# Designing a nanobody against a streptococcal PTS system transporter subunit IIA

Target sequence: MKNDDVGIYLEQPLTDKKSALKFLYDNCNIKDHISHNFFLENLEKREKQGSIEIAEGVILPHFEHEALTRTKIIIIRPLESIKNWSSTISKVDLVIALLYKAGDSLNEIKMLMKMLAKDSVIESLKNEEIEIVNQIIRSKLCK

Starting nanobody, numbered sequentially rather than by an antibody scheme: QVQLVESGGGLVQPGRSLRLSCAASGYTISGATMAWYRQAPGKQRELVASIFFLGITVYADSVKGRFTISRDNGKNTVYLQMNSLKPEDTAVYYCNVKGTGYWGQGTQVTVSS

In silico complex, binder last:
Amino acid sequence: MKNDDVGIYLEQPLTDKKSALKFLYDNCNIKDHISHNFFLENLEKREKQGSIEIAEGVILPHFEHEALTRTKIIIIRPLESIKNWSSTISKVDLVIALLYKAGDSLNEIKMLMKMLAKDSVIESLKNEEIEIVNQIIRSKLCK
Amino acid sequence: QVQLVESGGGLVQPGRSLRLSCAASGYTISGATMAWYRQAPGKQRELVASIFFLGITVYADSVKGRFTISRDNGKNTVYLQMNSLKPEDTAVYYCNVKGTGYWGQGTQVTVSS
Repeated sequence: MKNDDVGIYLEQPLTDKKSALKFLYDNCNIKDHISHNFFLENLEKREKQGSIEIAEGVILPHFEHEALTRTKIIIIRPLESIKNWSSTISKVDLVIALLYKAGDSLNEIKMLMKMLAKDSVIESLKNEEIEIVNQIIRSKLCK
Repeated sequence: QVQLVESGGGLVQPGRSLRLSCAASGYTISGATMAWYRQAPGKQRELVASIFFLGITVYADSVKGRFTISRDNGKNTVYLQMNSLKPEDTAVYYCNVKGTGYWGQGTQVTVSS
């Protein structure tokens, strides 16, 4: 993936689900293709199908659409844990959002999932400084 | 009320196969990250396999090439096909909705000659 296809936003002053999802929408450069309302409805439908939590306090919302120009990965770490995200997710420390363009290769997504399967990677993404987080993510997903 | 029920465990000889099933009720698994874990006596519980959205799968190094995780959304069921079983695969196997407190009660797999 190109560097511009990966966004990393740490220590964000986001206090609830609504503000976190608006931040995601505003920072993934999809406004020309996907409306805000459609984006939110699609993510809500996804959450109703099953948990988006992939580790304690770590969620992976994903949005798939053919109108996307490129697949993007957006990482958001709020300054403080977001409480009560849903009835089944009591806190969120890290958001790893996937915007998947239908028909793109799954290679980088598979690499990301293999990384996230390691507890040491999850711990680093939750706690390390931006320089280390950038190195962890971009060294594997970007050329 | 979420319920995960594992089945398909048993006692088998080395080199044989077993297929574990995890039937979910009160929870739709099609979009969830589902996982199989195992715990041998006196050991910590370890991840065996995960299945993510888009059919992406991840395996522990010790089971790669021998075990296959899959799901049937129509039956709301996750499977673990275990081939070429070894004595070190002996454990209680648990189904889990990853990142949640939803666990099955486990099914025993014993590989012994």

Every structure and binding effect here is predicted from modelled interfaces, not measured.

## 1. F52N and K98N

Computed against the reference, meaning the best design so far, F52N with K98N is strongly negative for binding. In the starting nanobody, Phe52 in CDR2 rests on the target's Met113, while Lys98 in CDR3 only grazes its Glu53, Ile54 and Ala117. The variant has no reliable pose, so the contacts cannot explain the loss.

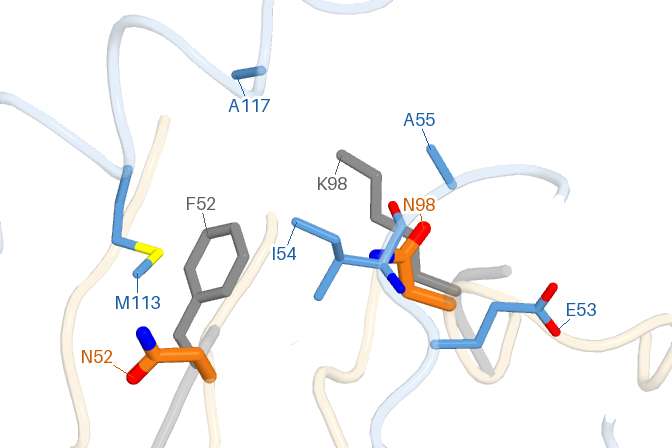
F52N and K98N laid onto the earlier pose near Ile54, Met113 and Ala117, with old side chains gray, new ones orange and target residues blue. In every panel, a dashed line is a polar contact in that particular model; some don't hold up in repeat predictions, and the text doesn't count them.

## 2. V58I and K98H

By the model's reckoning, the V58I, K98H variant is a weaker binder than the reference. Val58 in CDR2 lies against Met113 and Lys114 on a target helix. Isoleucine adds bulk there and histidine shortens the reach of position 98, but without a trustworthy pose neither can be singled out.

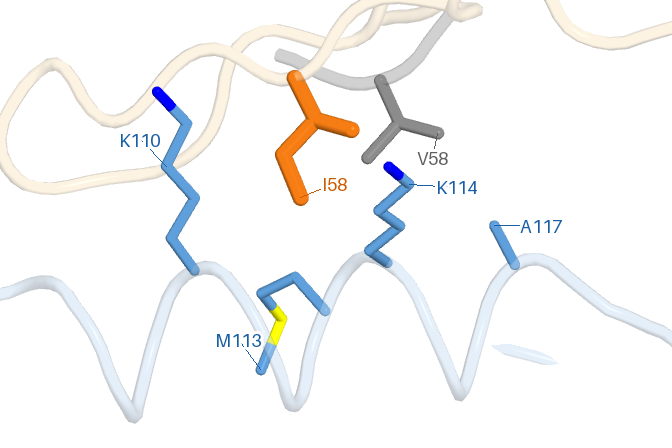
V58I beside the target's Lys110, Met113, Lys114 and Ala117.

## 3. K98R and T100G

K98R with T100G brings a predicted affinity gain and becomes the reference. Where lysine hardly engaged, Arg98 hydrogen-bonds to the target backbone at Ile54 and Leu116, packs on Ala117 and forms a salt bridge with Asp119. Its broad guanidinium group plausibly drives the gain, though Gly100, which just brushes the target's Glu53, may contribute. The binder's Thr33 and Phe52 now reach the target's Ile54, and Val58 its Ala117, while Tyr27 loses a hydrogen bond to the target's Ser51.

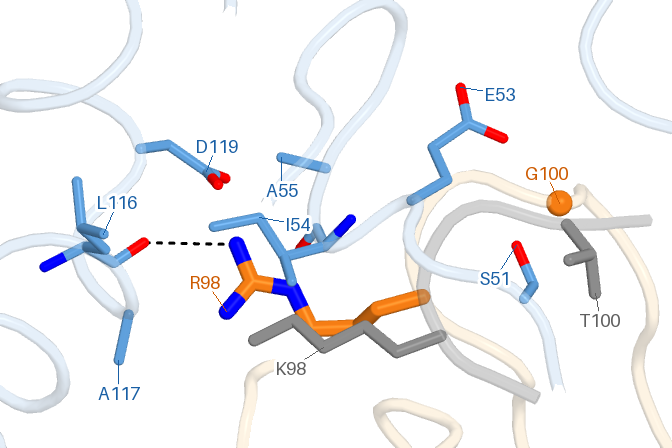
K98R and T100G near the target's Glu53, Ile54, Leu116, Ala117 and Asp119.

## 4. V58I and G99F

For V58I with G99F, predicted binding heads sharply downward. Val58 was packed on the target's Met113, Lys114 and Ala117, and Gly99 skimmed its Glu53, Ala55 and Glu56. Crowding at either site is conceivable, but no dependable pose emerges to show it.

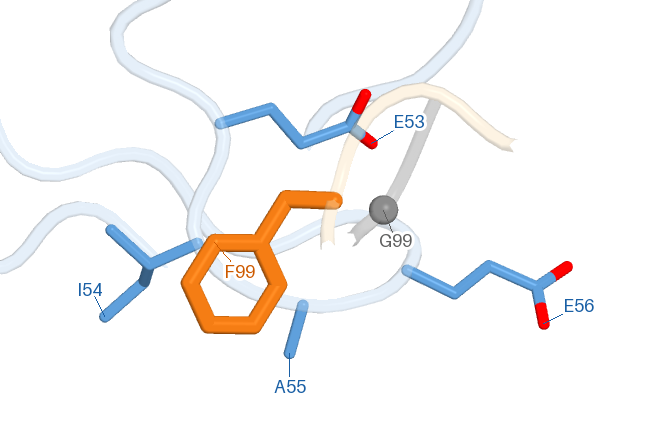
G99F laid onto the earlier pose beside the target's Glu53, Ile54, Ala55 and Glu56.

## 5. G31Y and L54M

Following G31Y and L54M, the nanobody is expected to bind about as tightly as the reference, which stays. Tyr31 in CDR1 keeps glycine's backbone hydrogen bond to the target's Arg46 and adds packing on Arg46 and Gln49. Met54 settles against the target's Leu106, which leucine scarcely touched. The extra contact brings no evident net benefit.

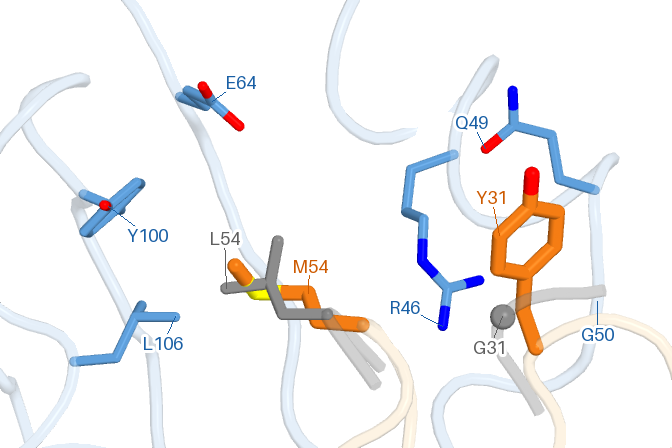
G31Y and L54M near the target's Arg46, Gln49, Glu64 and Leu106.

## 6. I56T

All told, the I56T variant is predicted to bind far more weakly. Ile56 in CDR2 lies across the target's helical Ile109, Lys110 and Met113, and threonine no longer reaches Ile109. A shorter side chain bearing a hydroxyl probably covers this greasy patch poorly.

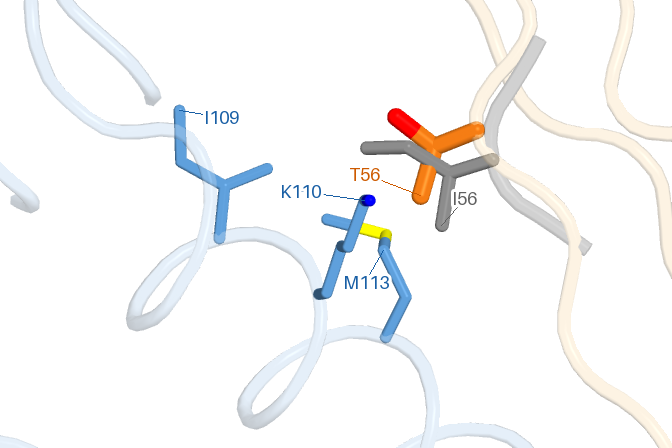
I56T against the target's Ile109, Lys110 and Met113.

## 7. I56L and R98P

I56L with R98P computes as negative for binding. Leu56 stays on the target helix, exchanging Met113 for Leu106. Pro98 packs on the target's Ile54 but has no hydrogen-bond donor or charge, so arginine's backbone bonds and salt bridge disappear. That seems the likelier cost, although the mutations are not separated.

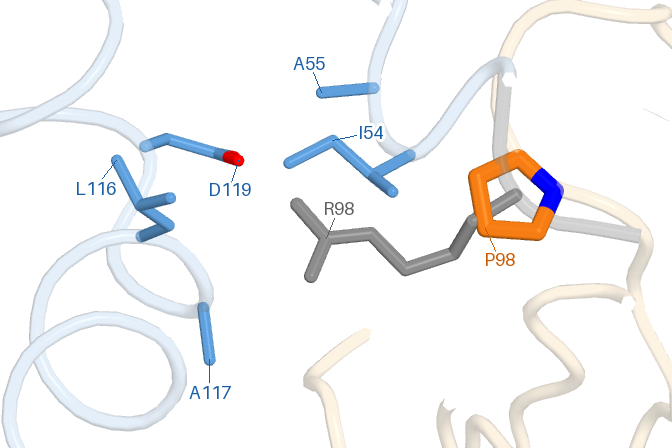
R98P among the target's Ile54, Leu116, Ala117 and Asp119.

## 8. F52D

The model makes the F52D variant a weaker binder than the reference. Phe52 spans the target's Ile54 and Met113, whereas aspartate touches only Met113. The binder's Thr33 also loses Ile54, and its Phe53 loses Met113. In this setting the ring appears to support a hydrophobic cluster that a small, charged group cannot.

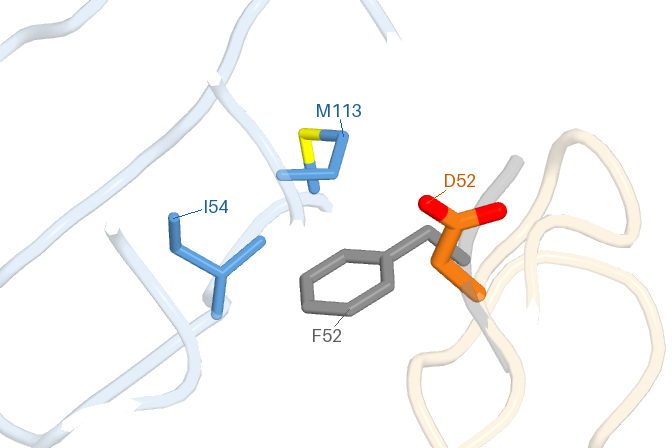
F52D beside the target's Ile54 and Met113.

## 9. T33I and G99Q

T33I with G99Q gives a large predicted gain in affinity and is carried forward. The pose shifts: Ile33 in CDR1 packs on the target's Met113, where threonine met Ile54, and Gln99 lies along the target loop at Ser51, Ile52 and Glu53. The binder's Tyr27 now packs on the target's Gly50 and hydrogen-bonds to Arg46 and the Ser51 backbone. Meanwhile Phe52 leaves the target's Ile54, and Phe53 and Ile56 leave its Met113. The benefit may come from this whole reseating, and neither mutation can claim it alone.

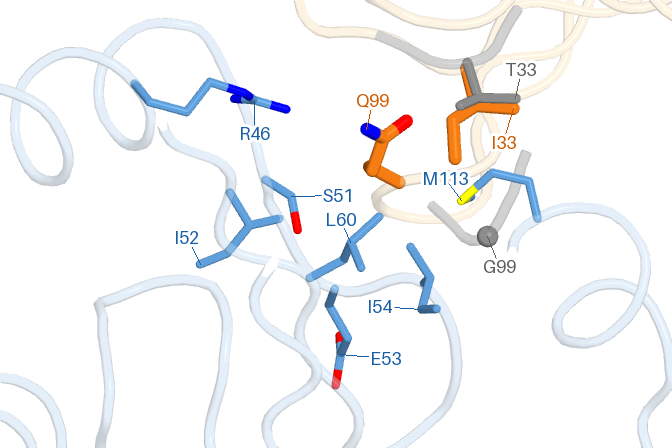
T33I and G99Q near the target's Ser51, Ile52, Glu53 and Met113, with the old binder laid onto the new pose.

## 10. R98K and Q99Y

With R98K and Q99Y, the computed direction for binding is steeply downward. Lys98 holds no stable contact, giving up arginine's bonds to the target backbone at Ile54 and Leu116. Tyr99 moves along the target loop to Glu53, Ile54 and Ala55, bonding to the Ile54 backbone itself. The pose shifts and the binder's Tyr27 loses its hold, which tyrosine's new contacts apparently cannot repay.

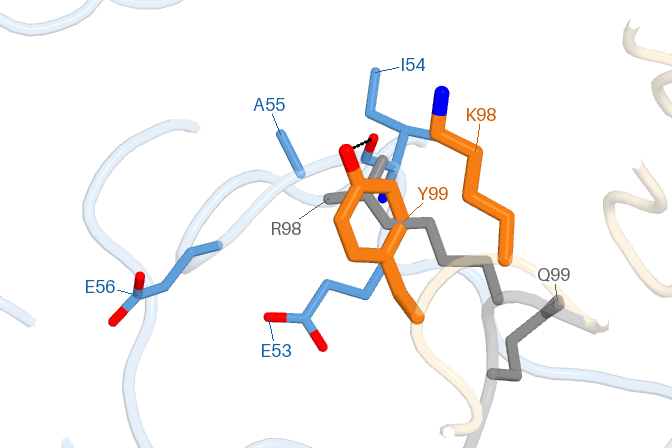
R98K and Q99Y near the target's Glu53, Ile54 and Ala55, with the old binder laid onto the new pose.

## 11. L54M and R98L

After L54M and R98L, the nanobody is expected to bind much less tightly. Leu54 in CDR2 sits on the target's Tyr100, Leu106 and Ile109, while methionine meets only the strand residues Leu98 and Tyr100. The binder's new Leu98 keeps arginine's packing on the target's Ile54 but cannot supply its hydrogen bonds. Since L54M appeared in an unchanged outcome earlier, albeit in another pose, I suspect the missing arginine.

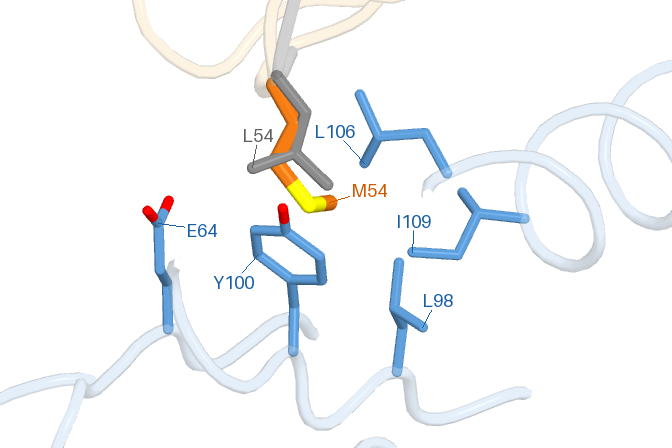
L54M among the target's Leu98, Tyr100, Leu106 and Ile109.

## 12. Y27P and I56V

Overall, the Y27P, I56V variant binds far more weakly in the model. Proline abandons tyrosine's contacts with the target's Arg46, Gly50 and Ser51, and the neighbouring Thr28 comes off the target's Gln49. Val56 keeps the target's Leu106 and Lys110 but, like threonine, falls short of Ile109. Either loss could matter.

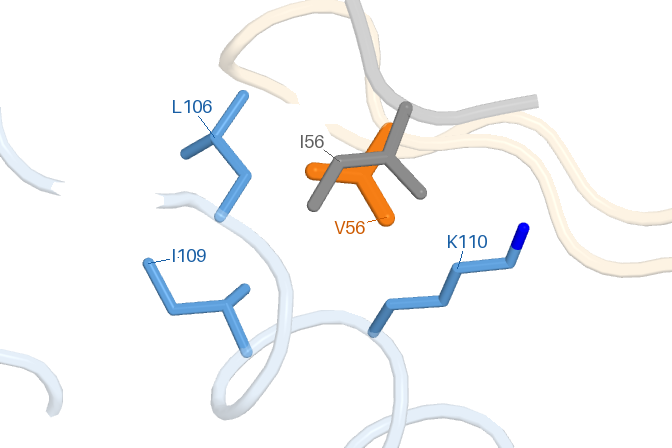
I56V against the target's Leu106, Ile109 and Lys110.

## 13. G31L

Against the reference, G31L is computed to be negative for binding. Leucine retains the backbone bond to the target's Arg46 and packs on Arg46 and Gln49, while the binder's Thr28 loses its own packing on Gln49. As with tyrosine, added bulk brings no apparent advantage, and here it may simply displace a neighbour.

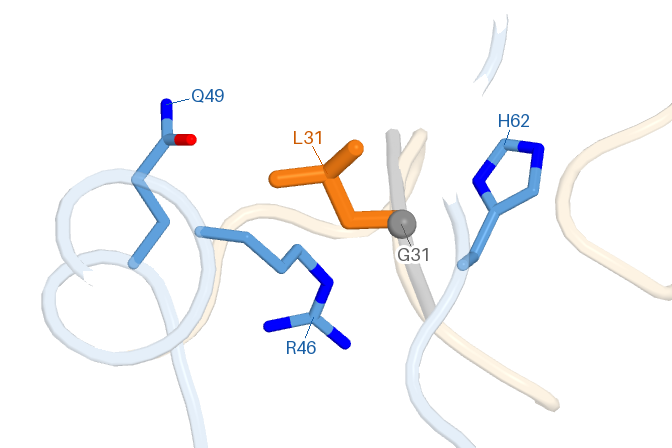
G31L beside the target's Arg46, Gln49 and His62.

## 14. F52G and R98K

By the model's reckoning, F52G with R98K makes a far weaker binder. Glycine gives up phenylalanine's contact with the target's Met113 and may loosen CDR2, where Thr57 loses a backbone bond to the target's Lys110. Lys98 packs on the target's Ile54 but again fails to reproduce arginine's hydrogen bonds, a plausible part of the loss.

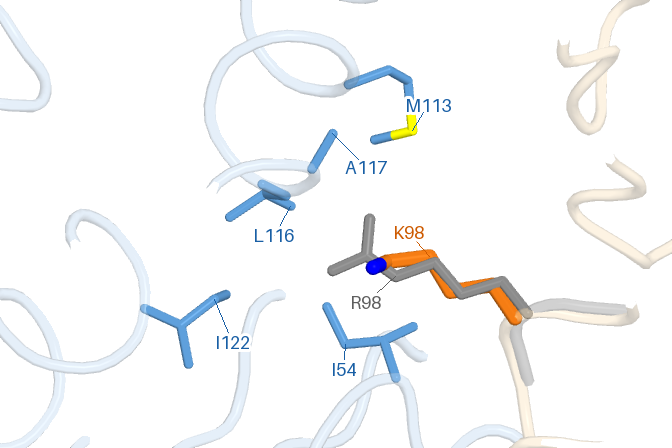
R98K near the target's Ile54, Met113, Leu116 and Ala117.

## 15. F52D

On the current reference, F52D brings a predicted affinity gain and is kept. Aspartate only grazes the target's Met113, where phenylalanine packed, and the binder's Thr57 loses its bond to the target's Lys110, so the contacts do not explain the improvement. The reversal from design 8 may reflect the new surroundings: Ile33 now covers Met113 and the ring no longer reaches the target's Ile54, perhaps leaving it dispensable.

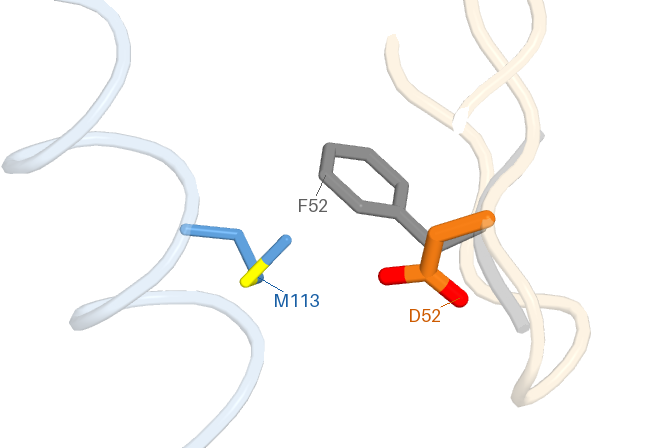
F52D beside the target's Met113.

## 16. D52E and F53Y

D52E with F53Y sends predicted binding sharply downward. The binder's Phe53 nestles among the target's Leu60, His62, Leu98 and Met113, a largely nonpolar site where a hydroxyl could be awkward. Glutamate also lengthens position 52, however, and with no credible pose the cause stays open.

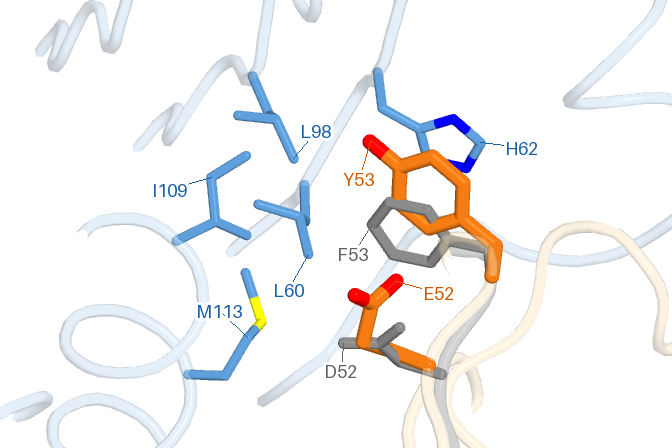
D52E and F53Y near the target's Leu60, His62, Leu98 and Met113.

## What this target wants from a binder

The best design is number 15, which carries T33I, F52D, K98R, G99Q and T100G. It is predicted to bind far better than the starting nanobody, with a confidently modelled interface.

Final sequence: QVQLVESGGGLVQPGRSLRLSCAASGYTISGAIMAWYRQAPGKQRELVASIDFLGITVYADSVKGRFTISRDNGKNTVYLQMNSLKPEDTAVYYCNVRQGGYWGQGTQVTVSS

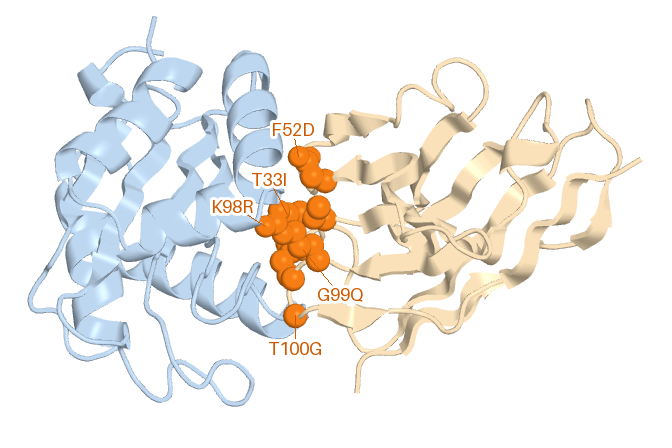
The final complex, with the target pale blue, the binder pale orange and side chains that differ from the start as orange spheres.

The predictions favor a hydrophobic core with hydrogen bonds around it. In the core, the binder's Ile33 covers the target's Met113, Phe53 fills the site by Leu60 and His62, and Leu54 and Ile56 pack on Leu106 and Ile109. Position 56 seems to need a full-length nonpolar side chain.

In CDR3, they favor arginine at 98, bonding to the target backbone at Ile54 and Leu116, followed by Gln99 along the Ser51 loop and Gly100 pairing backbone to backbone with the target's Glu53. In CDR1, Tyr27, Thr28 and Gly31 hold the target's stretch from Arg46 to Ser51.

The predictions argue against threonine at 56, leucine at 31 and, though always tested alongside other mutations, replacing Arg98 or Tyr27, isoleucine at 58 and aromatics at 99. Position 52 depends on its surroundings: aspartate is favored over phenylalanine only once Ile33 and Gln99 are in place.